Designing a nanobody against a MoaD/ThiS family protein

An exposed protein strand is an awkward thing to grip. Its backbone and charged side chains are already content in water, so a binder must replace the hydrogen bonds it displaces while fitting closely against whatever nonpolar surface is available. Here a nanobody (VHH) faces that problem on a MoaD/ThiS family protein from Solirubrobacterales.

Target sequence: MIHVRVRLGVGLARLAPAPVVSLDLPDDATVADALASLGAAQPDLAGPLHSALPVVGGEHAHRGRPLASGDEVALLMPISGGT

Starting nanobody: QVQLQESGGGLVQAGGSLRLSCAASGGTSSIAILAWFRQAPGKAREFAAGIRLSDLYTDYEDSVKGRFTISRDNAKNTMYLQMNSLKPEDTAVYYCAASEIYIVNLRSIEEDLRYWGKGTQVTVSS

Folding the sequences together gives this model.
């Protein structure tokens, strides 16, 4: 298992009990796996997560990007004024 | 800054019971997780019980399941650990811990717990 933190941007943080979520994921997990696990743990996020922009290490991350233990995935909303 | 203070430890005979309390103060509205850890003499500190405050999900270390019960009094910002059927191997310093991070798997992530109490000694004699 790898340990990953997801940091929710302002638009997403309002839908969750905390602005940072800590997840345990399989050793071969990707950004997509982290988002699926997050949506399962926090159902109010499941819809908005389809539009979220993942950032890892300060760079935009494709959802197929592999994760390592200790990684932090920041999630931003690409259209913050649309909700 | 969140501050945590444990109480209720002491000496008890095997088969007995104790209730530990953890009083939280300071900026407690942002706490997502409360947990109990314990450290037996000469051993690493280990998870005993935890509660996630958003959904009141609880989890326990296997050796304490069915004997320990974690609970919370929202009005007093106090968490409790009811310890029944105590055994000599339960002898340890018990620590209250808290985090502002939402932790999905309560058992595995000691490093995500930012706030810690000073501990209370529980000694179980046979």

All structures and outcomes here, including every statement about binding, come from computation rather than experiment. Residues are numbered sequentially along each chain, not by an antibody scheme. Substitutions are always in the nanobody, in its CDR3 loop unless stated otherwise. Each round modifies the running best, which is replaced only by a variant that outperforms it.

Round 1. What do I101V, Y102S and E111Q do together to the starting nanobody?

Result: The modelled interface deteriorates. These substitutions trim two side chains and remove a charge, but neither the start nor the variant can be placed reliably on the target, so contacts cannot explain the difference.

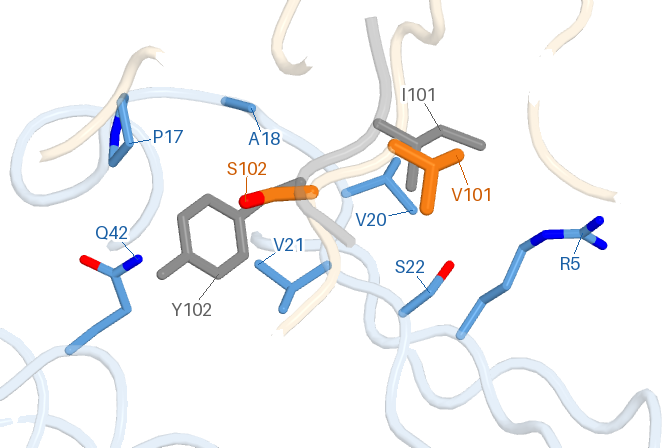
Y102S and I101V near target R5, P17 and V20 to S22, with old side chains gray, new ones orange and target residues blue. Only one of the repeated predictions is pictured each time, with dashes for its possible hydrogen bonds; some don't hold up in repeat predictions, and the text doesn't count them.

Round 2. How does the combination Y102F, N105H and D112A fare?

Result: It is expected to reduce affinity. A hydroxyl and a negative charge go and an imidazole ring arrives, but with the placement still uncertain, no single substitution can be blamed.

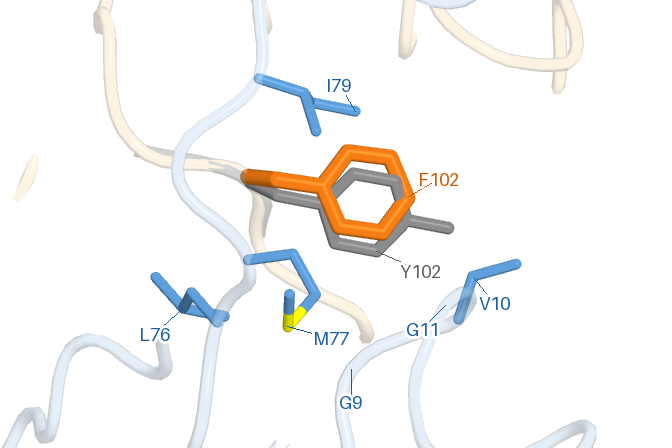
Y102F near target V10, L76, M77 and I79, with the old binder laid onto the new pose.

Round 3. What happens with Y102R alone?

Result: The modelled interface deteriorates. Trading the aromatic ring for a long, positively charged chain yields no dependable binding arrangement.

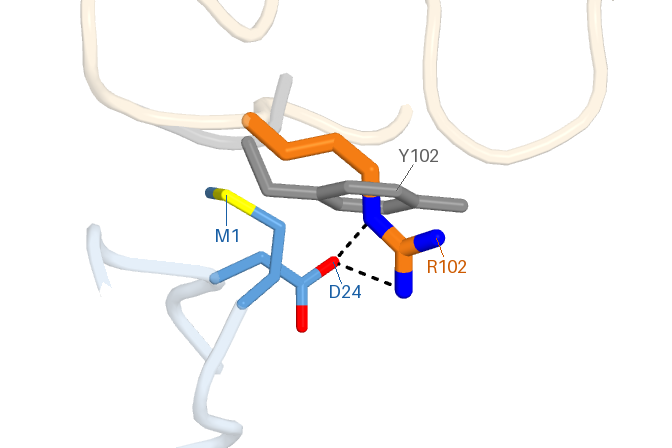
Y102R near target M1 and D24, with the old binder laid onto the new pose.

Round 4. What follows from I101F, N105S and I109D?

Result: The trio is expected to reduce affinity. It adds a ring, shortens a polar side chain and introduces an acid, yet leaves no trustworthy contacts to interpret.

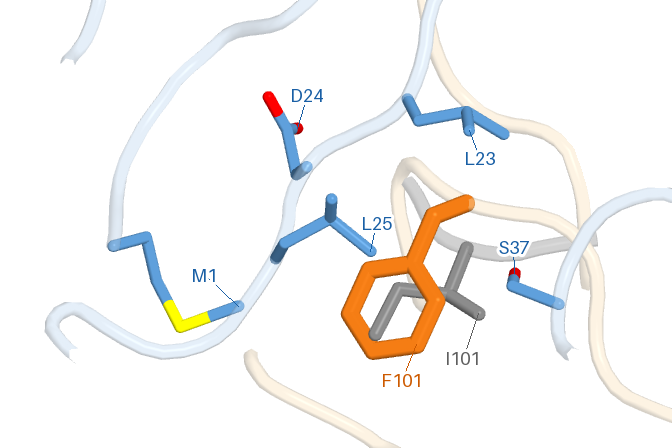
I101F near target M1, L23, D24 and L25, with the old binder laid onto the new pose.

Round 5. How does the nanobody respond to Y102I?

Result: Its modelled interface deteriorates. Isoleucine is nonpolar and smaller than tyrosine, but that is not enough to settle the nanobody on the target.

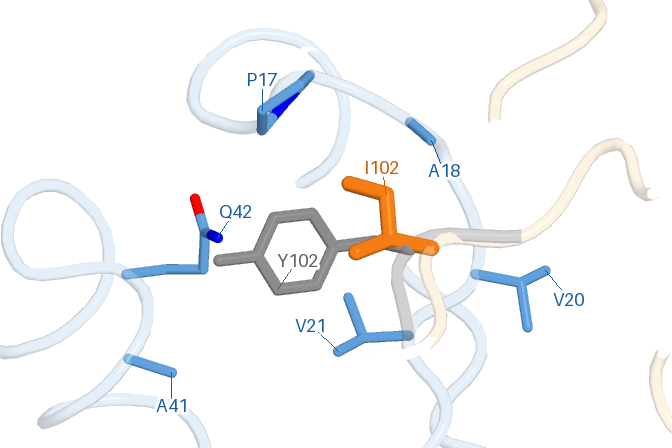
Y102I near target P17, V20, V21 and Q42.

Round 6. What is the effect of N105Y?

Result: Replacing this small amide with a large aromatic group is expected to reduce affinity. The placement remains too doubtful to say why, and the start is still the running best.

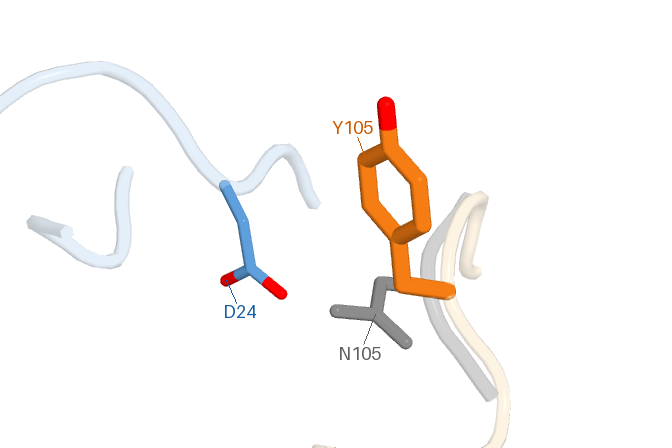
N105Y beside target D24.

Round 7. What does Y102L do?

Result: The modelled interface improves, and this variant becomes the running best. Where tyrosine gave no reliable placement, L102 rests against target P17, V21 and Q42, and its backbone hydrogen-bonds to the backbone of target V20 and S22, as neighbouring strands do in a sheet.

Since isoleucine has the same composition and does not achieve this, shape probably matters. Leucine branches one carbon farther from the backbone, which may let it fill this patch while the chains pair.

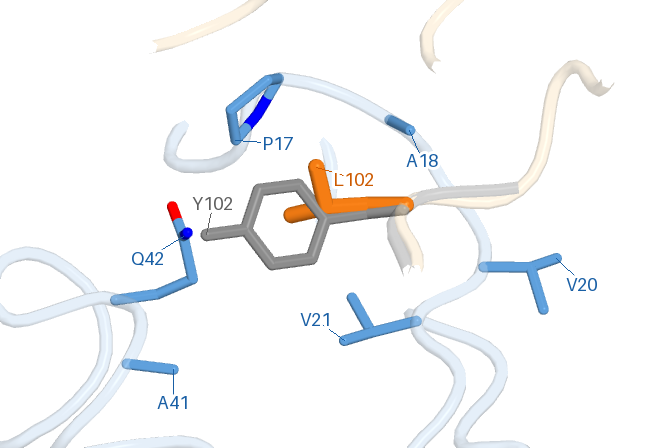
Y102L near target P17, V20, V21 and Q42.

Round 8. With L102 in place, what comes of I101E?

Result: The modelled interface deteriorates sharply. I101 lies against target R5, V20, V21 and S22, whereas the glutamate variant has no dependable placement. An acid might seem a natural partner for R5, but this spot apparently calls for nonpolar contact with the valines and the arginine's hydrocarbon stem.

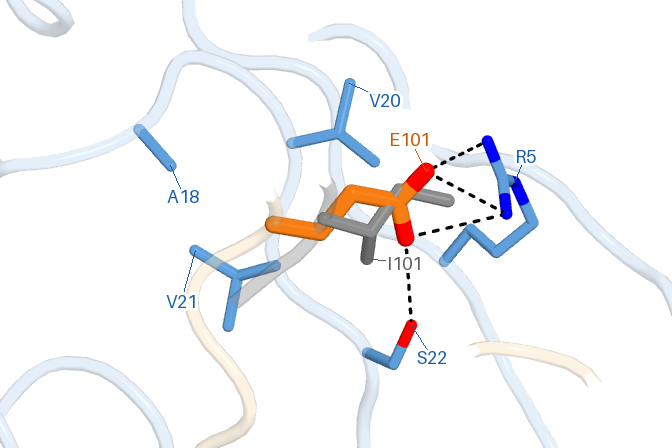
I101E near target R5, V20, V21 and S22.

Round 9. How does I109A fare?

Result: It is expected to enhance affinity greatly, and joins L102 in the running best. Neither isoleucine nor alanine touches the target consistently here, so contacts do not explain the gain. The smaller side chain may help the loop adopt its binding shape.

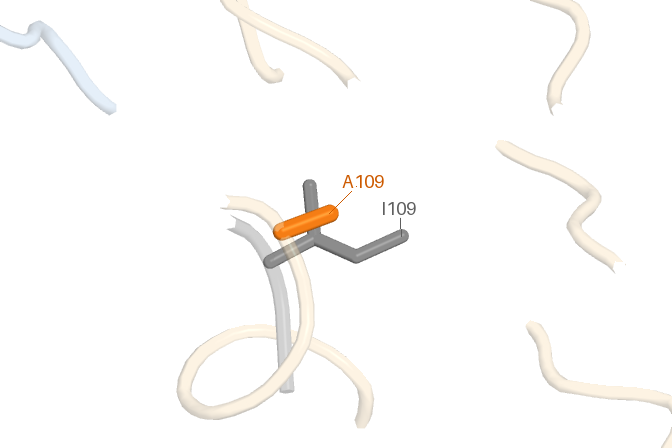
I109A, with no target residue close enough to draw.

Round 10. What changes with E111N?

Result: The modelled interface is essentially unchanged, and the running best keeps E111. Asparagine gives up glutamate's contact with target H3 but retains the backbone hydrogen bond to target R5. That suggests the charge at position 111 contributes little.

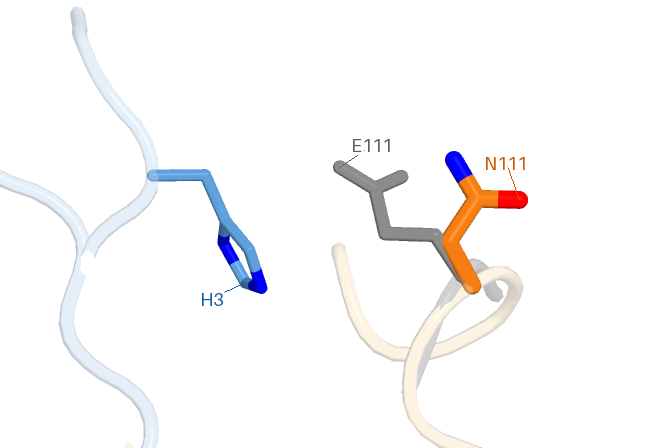
E111N beside target H3.

Round 11. What about D112N, one position along?

Result: This is expected to reduce affinity substantially. D112 forms a salt bridge with target R5, hydrogen-bonds to target H3 and S22, and sits against H3. N112 hydrogen-bonds to R5 and S22, but the salt bridge and the H3 contacts disappear, as does the backbone bond from nanobody E111 to R5. Because the two side chains are nearly the same size, the negative charge probably organizes this polar cluster.

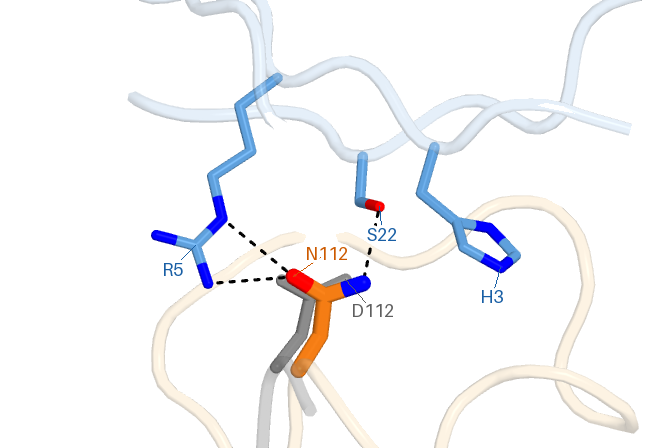
D112N near target H3, R5 and S22.

Round 12. What do I101T and N105Q do as a pair?

Result: The modelled interface deteriorates severely, and the nanobody can no longer be placed with confidence. Threonine brings a hydroxyl to where I101 meets target V20 and V21. Glutamine lengthens N105, which touches and hydrogen-bonds to target D24. Either change could be responsible.

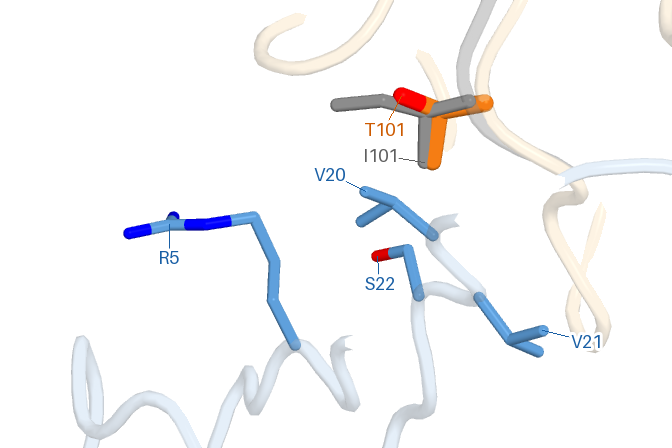
I101T near target R5, V20, V21 and S22.

Round 13. What is the outcome of L102V?

Result: A large reduction in affinity is expected. Leucine's contacts with target P17, V21 and Q42 and its backbone pairing give way to an uncertain placement. Valine is shorter and, like isoleucine, branches right beside the backbone, so it may be unable to fill the same space.

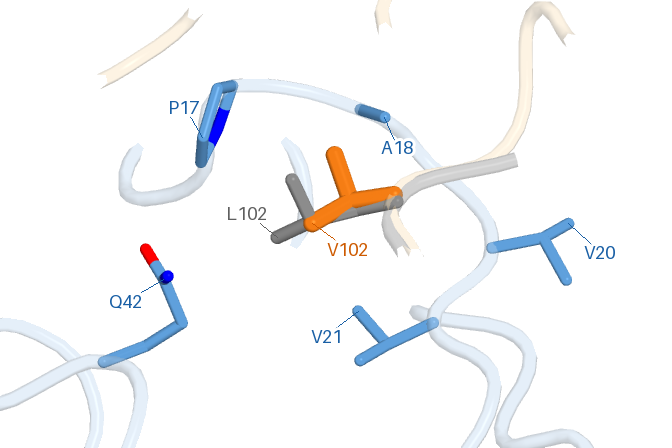
L102V near target P17, V20, V21 and Q42, with the variant laid onto the earlier design's pose.

Round 14. How do I101L, N105H and E111M fare together?

Result: The modelled interface deteriorates markedly, leaving no reliable arrangement. The residues replaced all touch the target: I101 along R5 and V20 to S22, N105 at D24, and E111 at H3 and R5. Leucine preserves nonpolar character at 101, but its effect cannot be separated from the others.

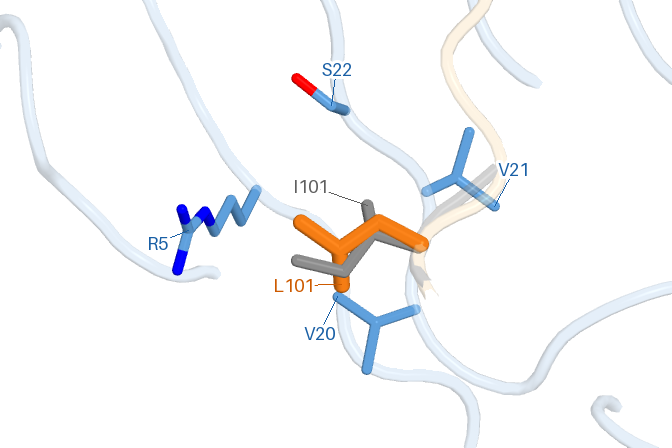
I101L near target R5, V20, V21 and S22.

Round 15. What happens with L102E?

Result: It is expected to reduce affinity drastically, and the well-defined placement is lost. Where leucine covers target P17 and V21, a carboxylate would probably have to shed water with no opposite charge to compensate.

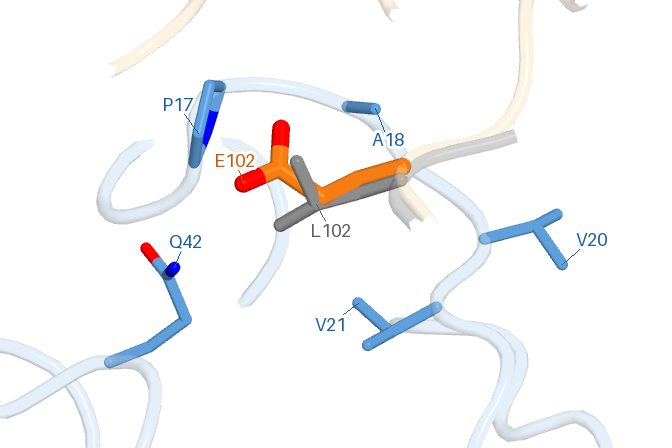
L102E near target P17, V20, V21 and Q42, with the variant laid onto the earlier design's pose.

Round 16. In CDR2, what does S54L do?

Result: The modelled interface deteriorates steeply. S54 touches target P17, while the leucine variant has no convincing placement. Although proline is a nonpolar partner, the gap beside it may have room only for a small side chain.

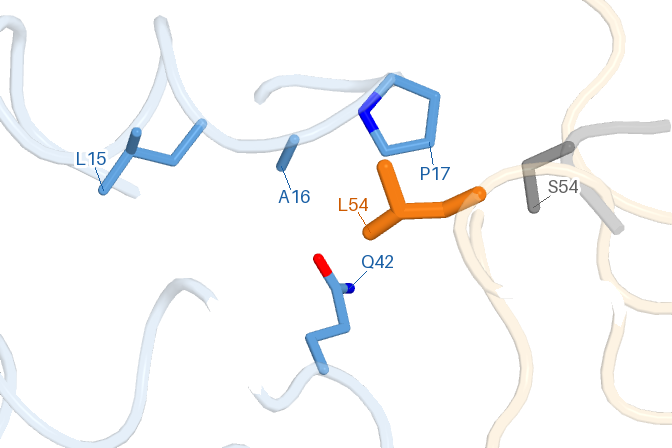
S54L near target L15, A16, P17 and Q42.

Round 17. What comes of combining I101V, I103S and D112Y?

Result: Affinity is expected to fall greatly, and the placement becomes unreliable. Valine trims the side chain lying on target V20 and V21, serine replaces an isoleucine that only grazes target S22, and tyrosine removes the acid paired with target R5. Round 11 makes that lost charge a plausible cause, though it is not isolated here.

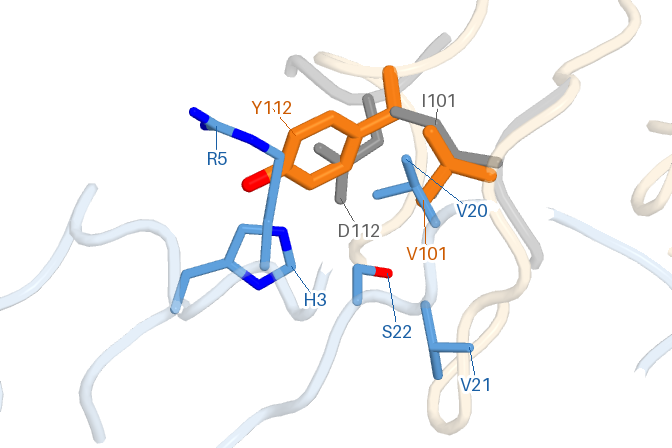
D112Y and I101V near target H3, R5 and V20 to S22.

Round 18. What is the joint effect of I103T and E111P?

Result: The modelled interface improves, and both enter the running best. T103 makes fuller contact with target S22 than isoleucine does, while P111 keeps glutamate's contact with target H3 and backbone bond to target R5. The gain comes despite nanobody I101 losing touch with target V21, and L102 with target Q42.

Threonine may suit its small polar neighbour, and proline may stiffen the loop while still offering a carbonyl to R5. Neither can be credited alone.

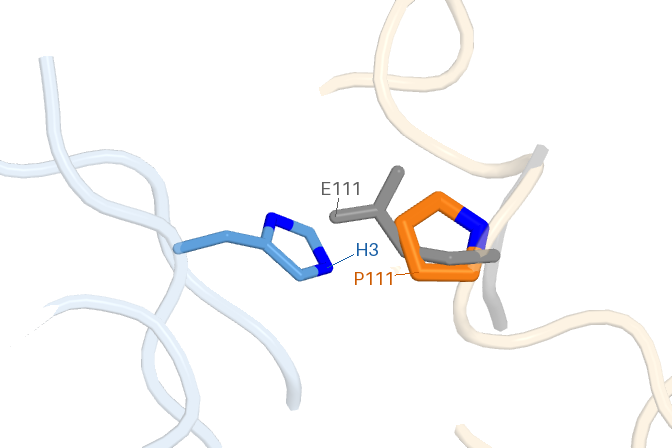
E111P beside target H3.

Round 19. What do L34M in CDR1, L113M and R114Q do together?

Result: They are expected to enhance affinity, and all three are kept. None of these positions has a lasting contact with the target before or after, so contacts offer no explanation. Flexible methionines and one less positive charge may change how the loops are supported.

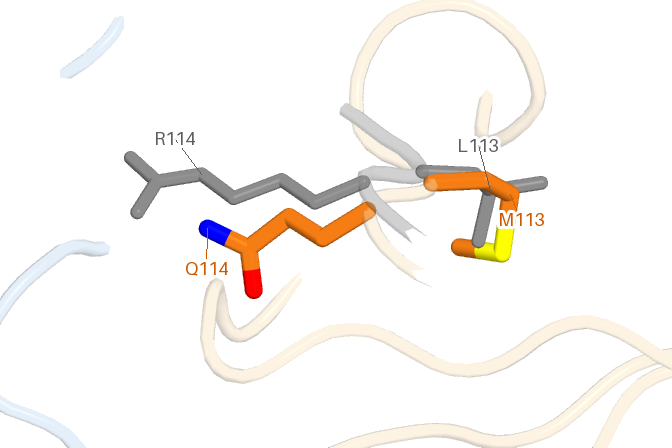
R114Q and L113M, with no target residue close enough to draw.

The round 19 design is the overall best, carrying L34M, Y102L, I103T, I109A, E111P, L113M and R114Q. Its modelled interface is confidently placed and greatly improved over the start.

Final nanobody: QVQLQESGGGLVQAGGSLRLSCAASGGTSSIAIMAWFRQAPGKAREFAAGIRLSDLYTDYEDSVKGRFTISRDNAKNTMYLQMNSLKPEDTAVYYCAASEILTVNLRSAEPDMQYWGKGTQVTVSS

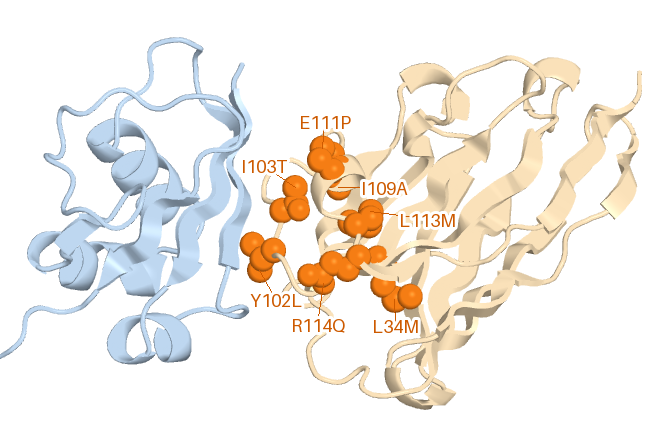
The whole final complex, with the target pale blue, the binder pale orange and side chains that differ from the start as orange spheres.

The predictions favor a CDR3 that runs along the target's V20 to D24 strand, pairing backbone to backbone through nanobody L102 and V104. Nonpolar side chains flank that pairing: I101 on target R5 and V20, L102 on target P17 and V21, and V104 on target L23 and A41. Leucine is the favored shape at 102, and T103 lies against target S22.

The polar contacts favor aspartate at 112, which pairs with target R5 and hydrogen-bonds to target H3 and S22. Nanobody N105 and S108 offer small polar groups to target D24, although S108 and V104 are never varied. Position 111 reaches R5 through its backbone and tolerates different side chains. Small residues are favored at 54, beside target P17, and at 109, which has no consistent target contact.

The predictions argue against an acid at 101, against charged, aromatic or beta-branched residues at 102, against bulk at 54, and against neutralizing D112.